Nanobody substitutions against a phage head closure protein

The surface this nanobody covers on its target, a phage head closure protein from Hyphomicrobiales, is made of β-strands and an adjoining loop. The strands present aliphatic side chains, threonines, acidic groups and some exposed backbone, while the loop carries both positive and negative charges.

The target sequence is: MTVFFIDPGRFRAPLALDVADLEPDGAGGLTGGWTETASFYGRVEPVAAGPRFAGDQFLEDTTHRITIRHRADVKAGMRLRKAGRHFAILSVHDPDESGRYLVCLAREEQL

The starting nanobody is: DVQLQASGGGSVQAGGSLRLSCVASQNITDDMALGWYRQVPGSQRERVALIYNENIIYAGSVEGRFTISRDNAKNSIYLQMNNLKPEDSAVYYCRAIDGIGYWGQGTQVTVSS

Predicted complex (target, then binder):
Amino acid sequence: MTVFFIDPGRFRAPLALDVADLEPDGAGGLTGGWTETASFYGRVEPVAAGPRFAGDQFLEDTTHRITIRHRADVKAGMRLRKAGRHFAILSVHDPDESGRYLVCLAREEQL
Amino acid sequence: DVQLQASGGGSVQAGGSLRLSCVASQNITDDMALGWYRQVPGSQRERVALIYNENIIYAGSVEGRFTISRDNAKNSIYLQMNNLKPEDSAVYYCRAIDGIGYWGQGTQVTVSS
Repeated sequence: MTVFFIDPGRFRAPLALDVADLEPDGAGGLTGGWTETASFYGRVEPVAAGPRFAGDQFLEDTTHRITIRHRADVKAGMRLRKAGRHFAILSVHDPDESGRYLVCLAREEQL
Repeated sequence: DVQLQASGGGSVQAGGSLRLSCVASQNITDDMALGWYRQVPGSQRERVALIYNENIIYAGSVEGRFTISRDNAKNSIYLQMNNLKPEDSAVYYCRAIDGIGYWGQGTQVTVSS
């Protein structure tokens, strides 16, 4: 029996929540910036080796699972930032449908 | 594109108040980051206030004196500026961010001693 256990006492990583803030670059494209909209604590966990190496490319770029208290403002396309590490949010779901938590599947991006 | 029309600037003596308004051409939603920025000549625009969903961020120099708010039903963003100081004199711009950042035209605020 597998139970997804969430211990909010382990939400100790300080995180910033960023939105994309793109502007025209003068060459017909967009140049990207980010604007911080919130900060909070969460738990950052690397995803165990599996789908990326087993040929199952489910959210092929997922590197981390980040668990936070439930909030309305976190969506795919945003970024979580921990110190100098950047995590692009690929998906967000309520893991037990209780309205208490969100799980963000994320890809860590190189600077 | 979101077009933004700012108004409410003017001249006021130190200690006075002004309320800036900004009307968006399209519906604003809680998913948009909405803010006010200001610029004095020769400097970069600086963020004064930002609201995103229920989160609000202020510049330290205005905290406790300025209040950002929005009314989604009126497609409007507001900045209540109280206890104004000469250092608050600037052109104020509203901004809406929905993946792409959009600027309003500026409105001049002048605070005399």

Every structure and outcome here comes from prediction, with nothing measured. Numbering is sequential along each chain and follows no antibody scheme.

At the start, the binder's CDR2 lies across target Val19, the strand from Thr35 to Ala38 and the loop around Asp73. CDR1 reaches target Lys75, and CDR3 runs along target Asp21 to Glu23. Each step applies script-chosen substitutions to the current lead, the best binder design so far.

1. We begin with Asn55 to Ser in CDR2 and Gly99 to His in CDR3. Asn55 rests on target Ala38 and hydrogen-bonds to Arg71 and Asp73; Gly99 pairs backbone to backbone with target Leu22. The variant's predicted binding parallels that of the starting design, which stays the lead. Ser55 keeps the hydrogen bonds but leaves Ala38, while His99 keeps the backbone bond and adds packing against target Ala20 and Leu22. The preserved hydrogen bonding may explain the tolerance.

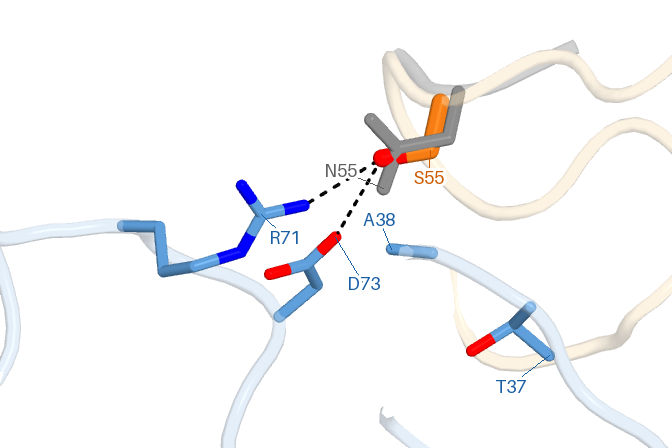
Asn55 to Ser near target Ala38, Arg71 and Asp73, with the old side chain gray, the new one orange and target residues blue. Dashes in these pictures mark polar contacts in a single prediction; the text follows the consensus of the predictions, so the two can differ.

2. Next come Tyr52 to Val and Asn55 to Tyr, both in CDR2. Tyr52 covers target Val19, Thr37, Asp73 and Met78 and hydrogen-bonds to the Asp73 backbone; Asn55 bonds to target Arg71 and Asp73. Predicted binding holds, and the lead is unchanged. Val52 reaches only Thr37 and Asp73, but Tyr55 lies against Arg71 and Asp73 and bonds to the target's Ala72 backbone. Binder Gly101 also gains a backbone hydrogen bond to target Asp21, so gains may offset losses.

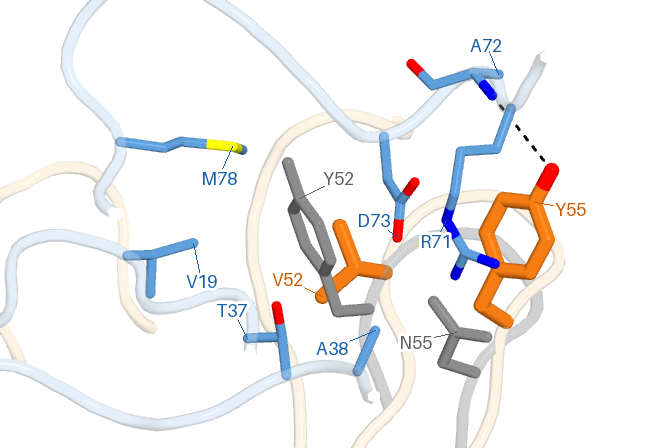
Tyr52 to Val and Asn55 to Tyr, with target Val19, Thr37, Arg71, Ala72, Asp73 and Met78.

3. Asn55 to Trp replaces the amide that meets target Ala38, Arg71 and Asp73. When it enters the current lead, predicted binding is greatly weakened, and it is dropped. The nanobody can no longer be placed reliably. Since Ser and Tyr were accommodated, the latter alongside Val52, the indole may simply be too large here.

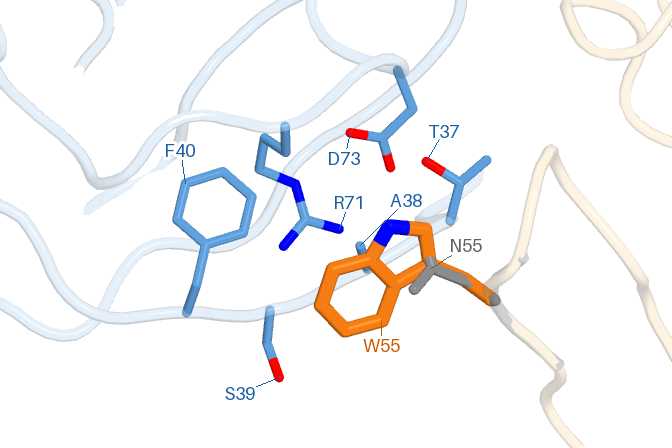
Asn55 to Trp laid onto the earlier pose, with target Thr37 to Phe40, Arg71 and Asp73.

4. This step combines Ala33 to Leu in CDR1 with Ile100 to Val in CDR3. Ala33 just grazes target Val19 and Thr37, and Ile100 leans on target Leu30. For this pair, predicted binding is lower, and neither is kept. No dependable pose emerges. Crowding at 33 or poorer reach at 100 could be responsible.

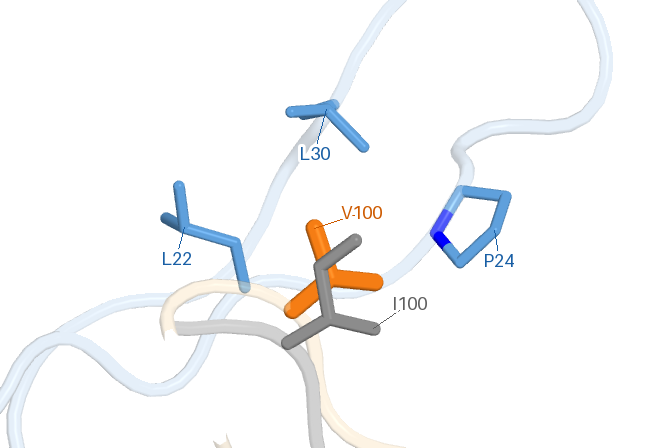
Ile100 to Val, with target Leu22, Pro24 and Leu30.

5. Leu50 to Tyr in CDR2 comes with Gly101 to Asn in CDR3. Leu50 sits on target Thr35 and Thr37, and Gly101 shares a backbone hydrogen bond with target Leu22. The variant is predicted to underperform the current lead by a wide margin and is discarded. Its placement is uncertain, so contacts cannot tell us which substitution is at fault.

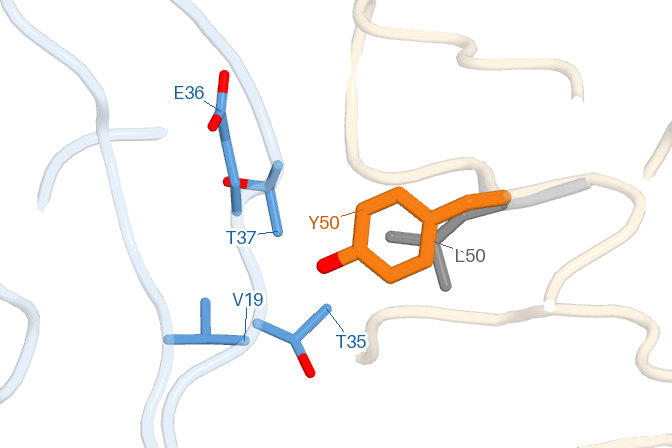
Leu50 to Tyr laid onto the earlier pose, with target Val19, Thr35, Glu36 and Thr37.

6. Now Leu50 to Tyr is made alone, over the same target threonines. Predicted binding worsens sharply, again without a settled pose, and Leu50 stays. The ring probably does not fit against the strand. Because this substitution suffices for a large loss, step 5 says little about Asn101.

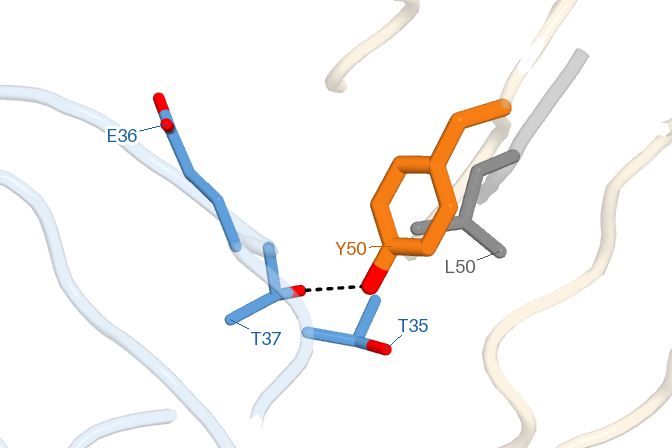
Leu50 to Tyr, with target Thr35, Glu36 and Thr37.

7. Asn53 to Tyr changes a CDR2 residue that touches only target Asp73. When it is introduced, predicted binding is improved, and the variant becomes the current lead. Tyr53 spreads over target Ala72, Asp73 and Lys75 and hydrogen-bonds to Lys75. The gain likely comes from a ring broad enough to cover loop surface that Asn left exposed.

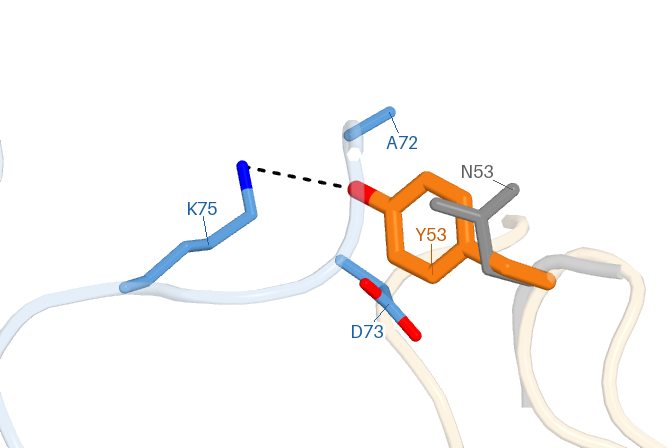
Asn53 to Tyr, with target Ala72, Asp73 and Lys75.

8. Asp31 to Phe in CDR1 is paired with Gly99 to Trp. Asp31 forms a salt bridge with target Lys75, and Gly99 bonds to the target's Leu22 backbone. For these substitutions, predicted binding is far lower, and both are dropped. There is no trustworthy pose to inspect. Phe cannot make the salt bridge, and either ring might crowd the interface, although position 99 accepted His.

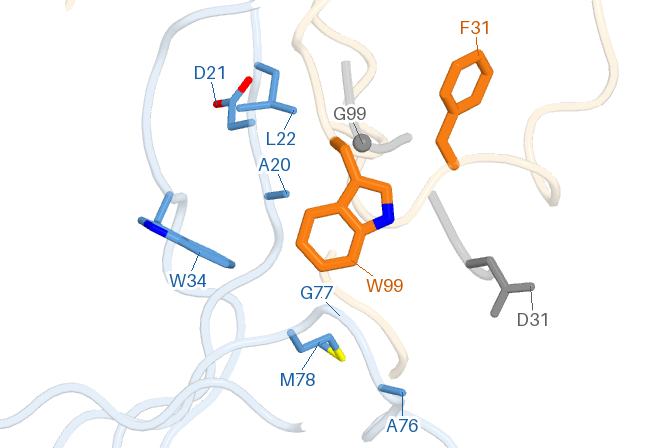
Asp31 to Phe and Gly99 to Trp laid onto the earlier pose, with target Ala20 to Leu22, Trp34 and Ala76 to Met78.

9. Asp31 to Glu comes with Arg95 to Lys in CDR3. Both old residues form salt bridges, Asp31 with target Lys75 and Arg95 with target Asp21 and Glu23. The variant outperforms the current lead in predicted binding, and both substitutions carry forward. Glu31 now merely rests against Lys75, Lys95 bridges only to Asp21, and binder Tyr53 loses its hydrogen bond to Lys75. These contacts do not explain the gain.

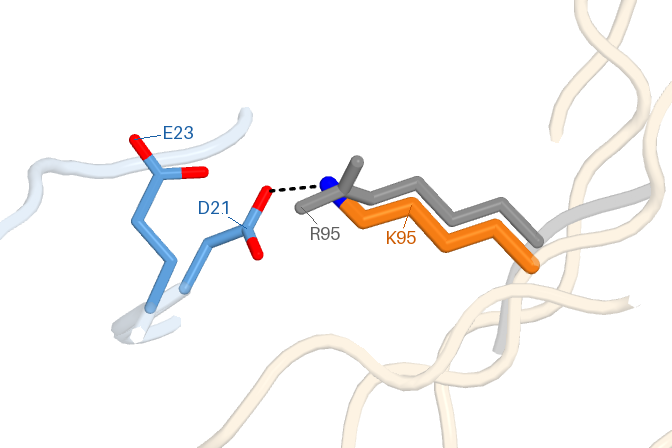
Arg95 to Lys, with target Asp21 and Glu23.

10. Gly101 to Ala adds a methyl group where the binder's backbone pairs with target Leu22. Computed binding holds, so the lead keeps Gly for now. The backbone bond survives, Ala101 touches target Glu23, and binder Trp103, in the framework, gains a hydrogen bond to that glutamate. There seems to be room for a methyl, though the added contacts bring no clear benefit.

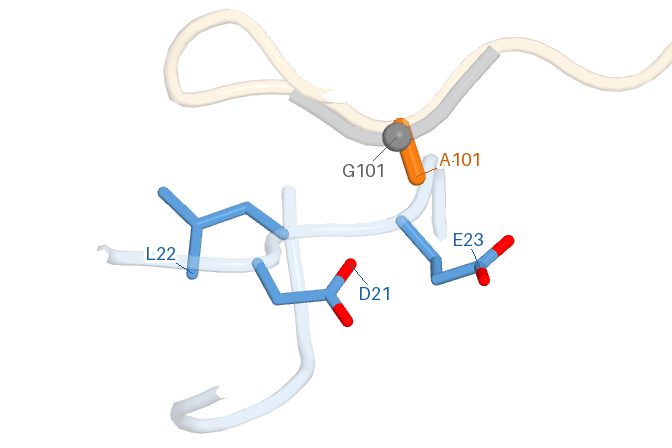
Gly101 to Ala, with target Asp21, Leu22 and Glu23.

11. Here we have Tyr53 to Asp and Asn55 to Gly. Tyr53 covers target Ala72 and Asp73, while Asn55 meets target Ala38, Arg71 and Asp73. With both introduced, predicted binding is weakened, and the lead stands. Asp53 touches only Asp73, and Gly55 makes no lasting contact. Binder Glu31 also leaves target Lys75, and binder Tyr52 loses its bond to the Asp73 backbone. Lost packing, lost hydrogen bonds and repulsion between the aspartates may all contribute.

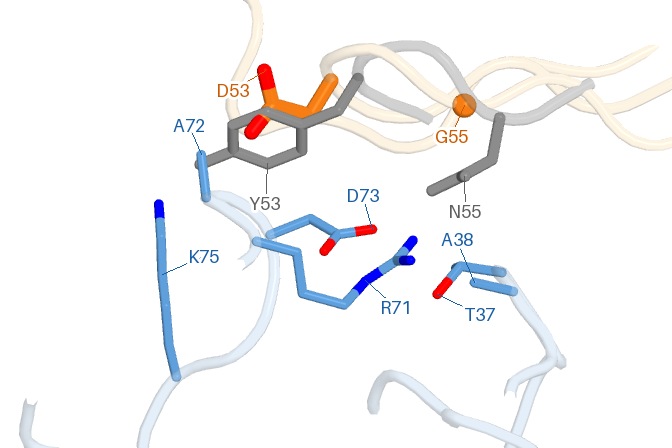
Tyr53 to Asp and Asn55 to Gly, with target Ala38, Arg71, Ala72, Asp73 and Lys75.

12. Ile57 to Leu in CDR2 accompanies Gly101 to Ala. Ile57 lies on target Glu36 and Thr37, and Gly101 pairs with target Leu22. Predicted binding parallels that of the current lead, which is retained. Leu57 covers the same residues, suggesting that either aliphatic shape serves. Binder Ala101 and Trp103 again engage target Glu23, while binder Glu31 loses touch with target Lys75.

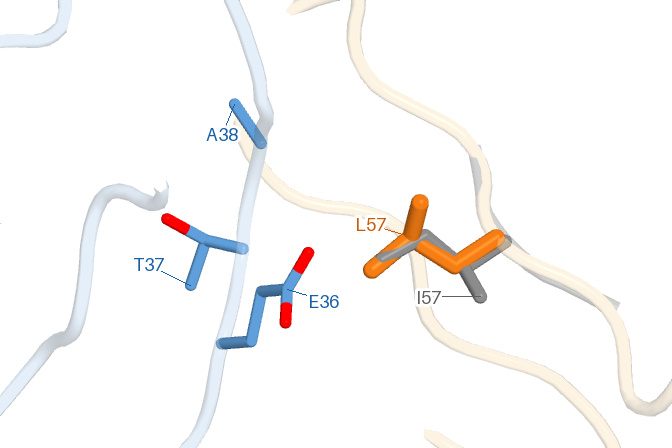
Ile57 to Leu, with target Glu36, Thr37 and Ala38.

13. Tyr52 to Arg is now combined with Gly101 to Ala. Tyr52 spans target Val19, Thr37, Asp73 and Met78, and Gly101 bonds to target Leu22. Predicted binding improves, and both join the lead. Arg52 keeps the packing against Val19, Thr37 and Met78 and the bond to the Asp73 backbone. Binder Ala101 and Trp103 engage target Glu23, while Glu31 leaves target Lys75 and Leu50 leaves target Thr35. Ala101 alone was neutral, which points to Arg52 or the combination. Arginine's long stem plausibly replaces the ring while bringing positive charge near Asp73.

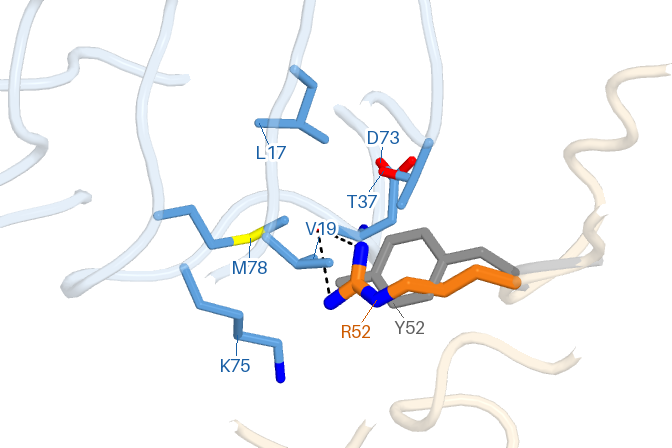
Tyr52 to Arg, with target Leu17, Val19, Thr37, Asp73, Lys75 and Met78.

14. Arg52 to Asn and Asn55 to Phe follow. Arg52 reaches target Val19, Thr37, Met78 and the Asp73 backbone; Asn55 bonds to target Arg71 and Asp73. For this pair, modelled binding is lower, and neither is adopted. Asn52 touches only Thr37, and Phe55 lies against Arg71 and Asp73 without hydrogen bonding. Unlike Tyr55 in step 2, Phe has no hydroxyl, so it may compensate less well for a short residue at 52.

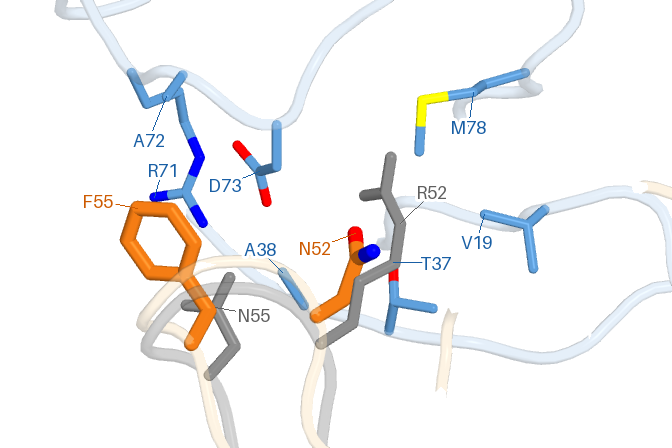
Arg52 to Asn and Asn55 to Phe, with target Val19, Thr37, Arg71, Asp73 and Met78.

15. Leu50 to Met alters a side chain that now contacts only target Thr37. The variant's predicted binding matches that of the current lead, and Leu remains. Met50 makes the same contact, so a flexible nonpolar chain apparently fits where Tyr did not.

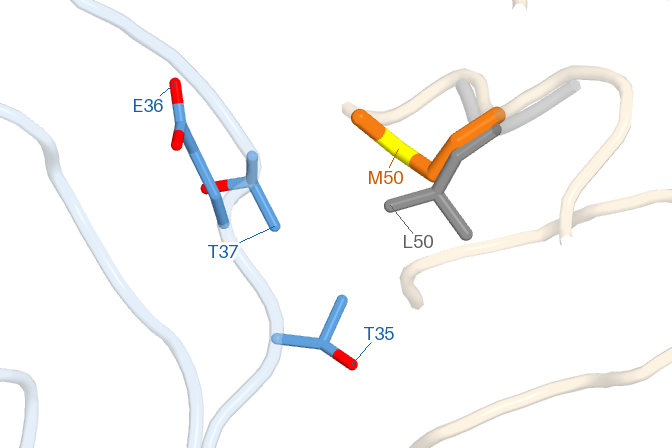
Leu50 to Met, with target Thr35, Glu36 and Thr37.

16. This step makes Ala33 to Tyr and Ala101 to Asn. Ala33 brushes target Val19 and Thr37; Ala101 bonds to target Leu22 and touches Glu23. When both are introduced, predicted binding is severely weakened, and the alanines stay. The model finds no convincing arrangement. Either site may be short of space, and the effects cannot be separated.

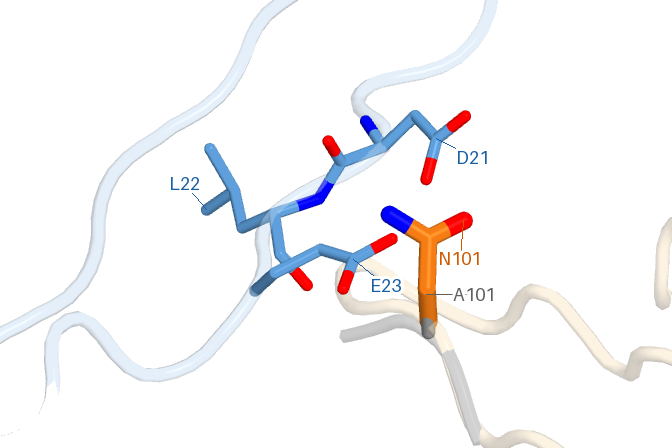
Ala101 to Asn laid onto the earlier pose, with target Asp21, Leu22 and Glu23.

17. Tyr53 to Ser comes with Asn55 to Thr. Tyr53 lies over target Ala72 and Asp73, and Asn55 meets target Ala38, Arg71 and Asp73. For this variant, predicted binding is lower, and the lead is unchanged. Thr55 reproduces the asparagine's contacts, whereas Ser53 scarcely reaches Asp73. That suggests the missing ring matters, though neither substitution is tested alone.

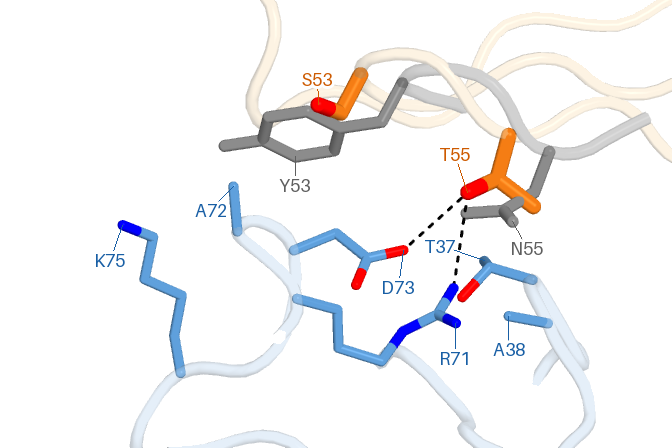
Tyr53 to Ser and Asn55 to Thr, with target Ala38, Arg71, Ala72 and Asp73.

18. Arg52 to Lys is paired with Tyr53 to Phe. Arg52 contacts target Val19, Thr37, Met78 and the Asp73 backbone, and Tyr53 covers target Ala72 and Asp73. The variant underperforms the current lead in predicted binding and is set aside. Lys52 keeps only Val19 and Thr37, and Phe53 only Asp73. Conserving charge and aromaticity seems insufficient; the guanidinium, the hydroxyl or both may matter.

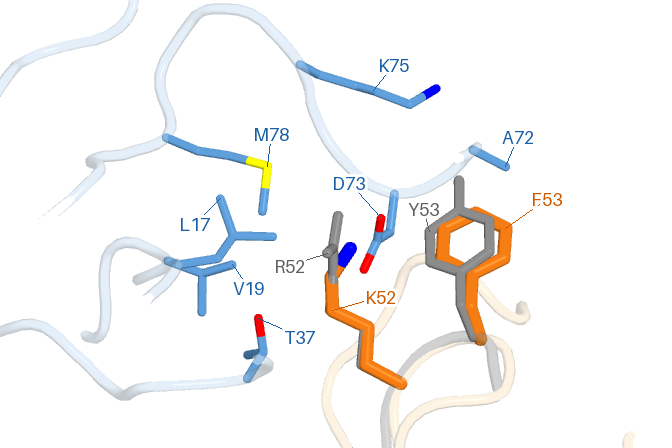
Arg52 to Lys and Tyr53 to Phe, with target Val19, Thr37, Ala72, Asp73 and Met78.

19. Ala33 to Lys comes with Leu50 to Lys. Ala33 lightly touches target Val19 and Thr37, and Leu50 rests on that same threonine. Predicted binding worsens greatly, and neither is kept. No reliable pose results. Long charged side chains are probably hard to bury against this uncharged patch.

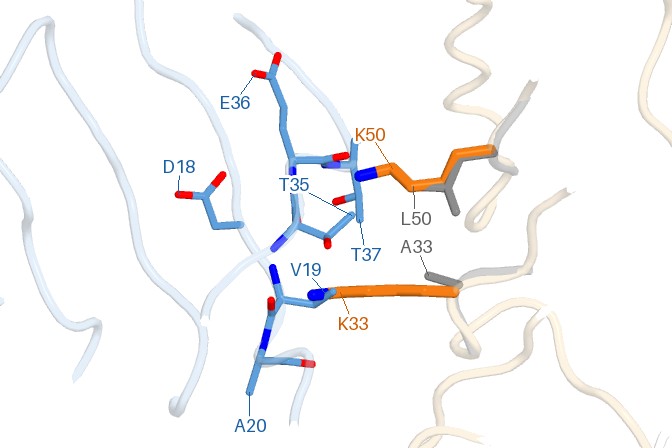
Ala33 to Lys and Leu50 to Lys laid onto the earlier pose, with target Asp18 to Ala20 and Thr35 to Thr37.

The best design overall is the lead from step 13: DVQLQASGGGSVQAGGSLRLSCVASQNITDEMALGWYRQVPGSQRERVALIRYENIIYAGSVEGRFTISRDNAKNSIYLQMNNLKPEDSAVYYCKAIDGIAYWGQGTQVTVSS

It carries Asp31 to Glu, Tyr52 to Arg, Asn53 to Tyr, Arg95 to Lys and Gly101 to Ala, and is predicted to bind far better than the start. In its confidently modelled interface, binder Lys95 bridges to target Glu23 as well as Asp21, and framework Arg47 hydrogen-bonds to the target's Glu36 backbone.

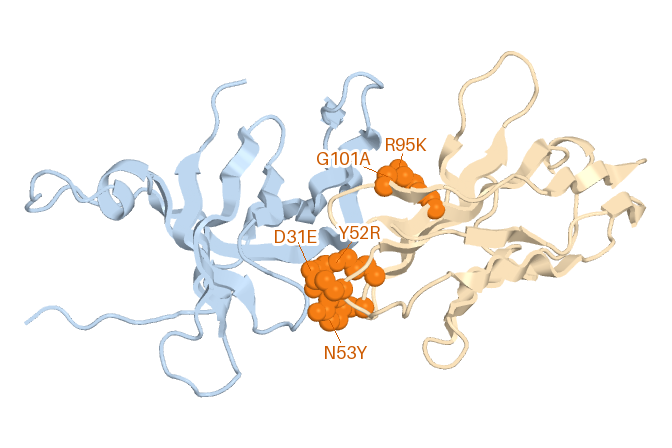
The final complex, with the target pale blue, the binder pale orange and side chains that differ from the start as orange spheres.

Around the target's Asp73 loop, the predictions favor CDR2 side chains that combine packing with polar groups. Arg suits binder position 52, reaching across target Val19, Thr37 and Met78 to the loop backbone, and Tyr suits 53. Position 55 seems best served by a hydrogen-bonding residue such as Asn, with Ser and Tyr tolerated in particular pairings. Over target Thr37, the preference is for medium nonpolar side chains: Leu or Met at binder position 50, and Ile or Leu at 57.

In CDR3, the favored designs keep a positive charge at 95 facing target Asp21 and Glu23, Ile97 against target Asp21 and Thr35, and Ile100 against target Leu30. They also preserve backbone pairing with target Leu22, using Gly or His at 99 and Gly or Ala at 101.

The predictions argue most directly against Tyr at binder position 50 and Trp at 55. Enlarging Ala33, shrinking Tyr53, and introducing Phe31, Lys50, Trp99 or Lys52 with Phe53 also look unfavorable, although that evidence comes only from paired substitutions.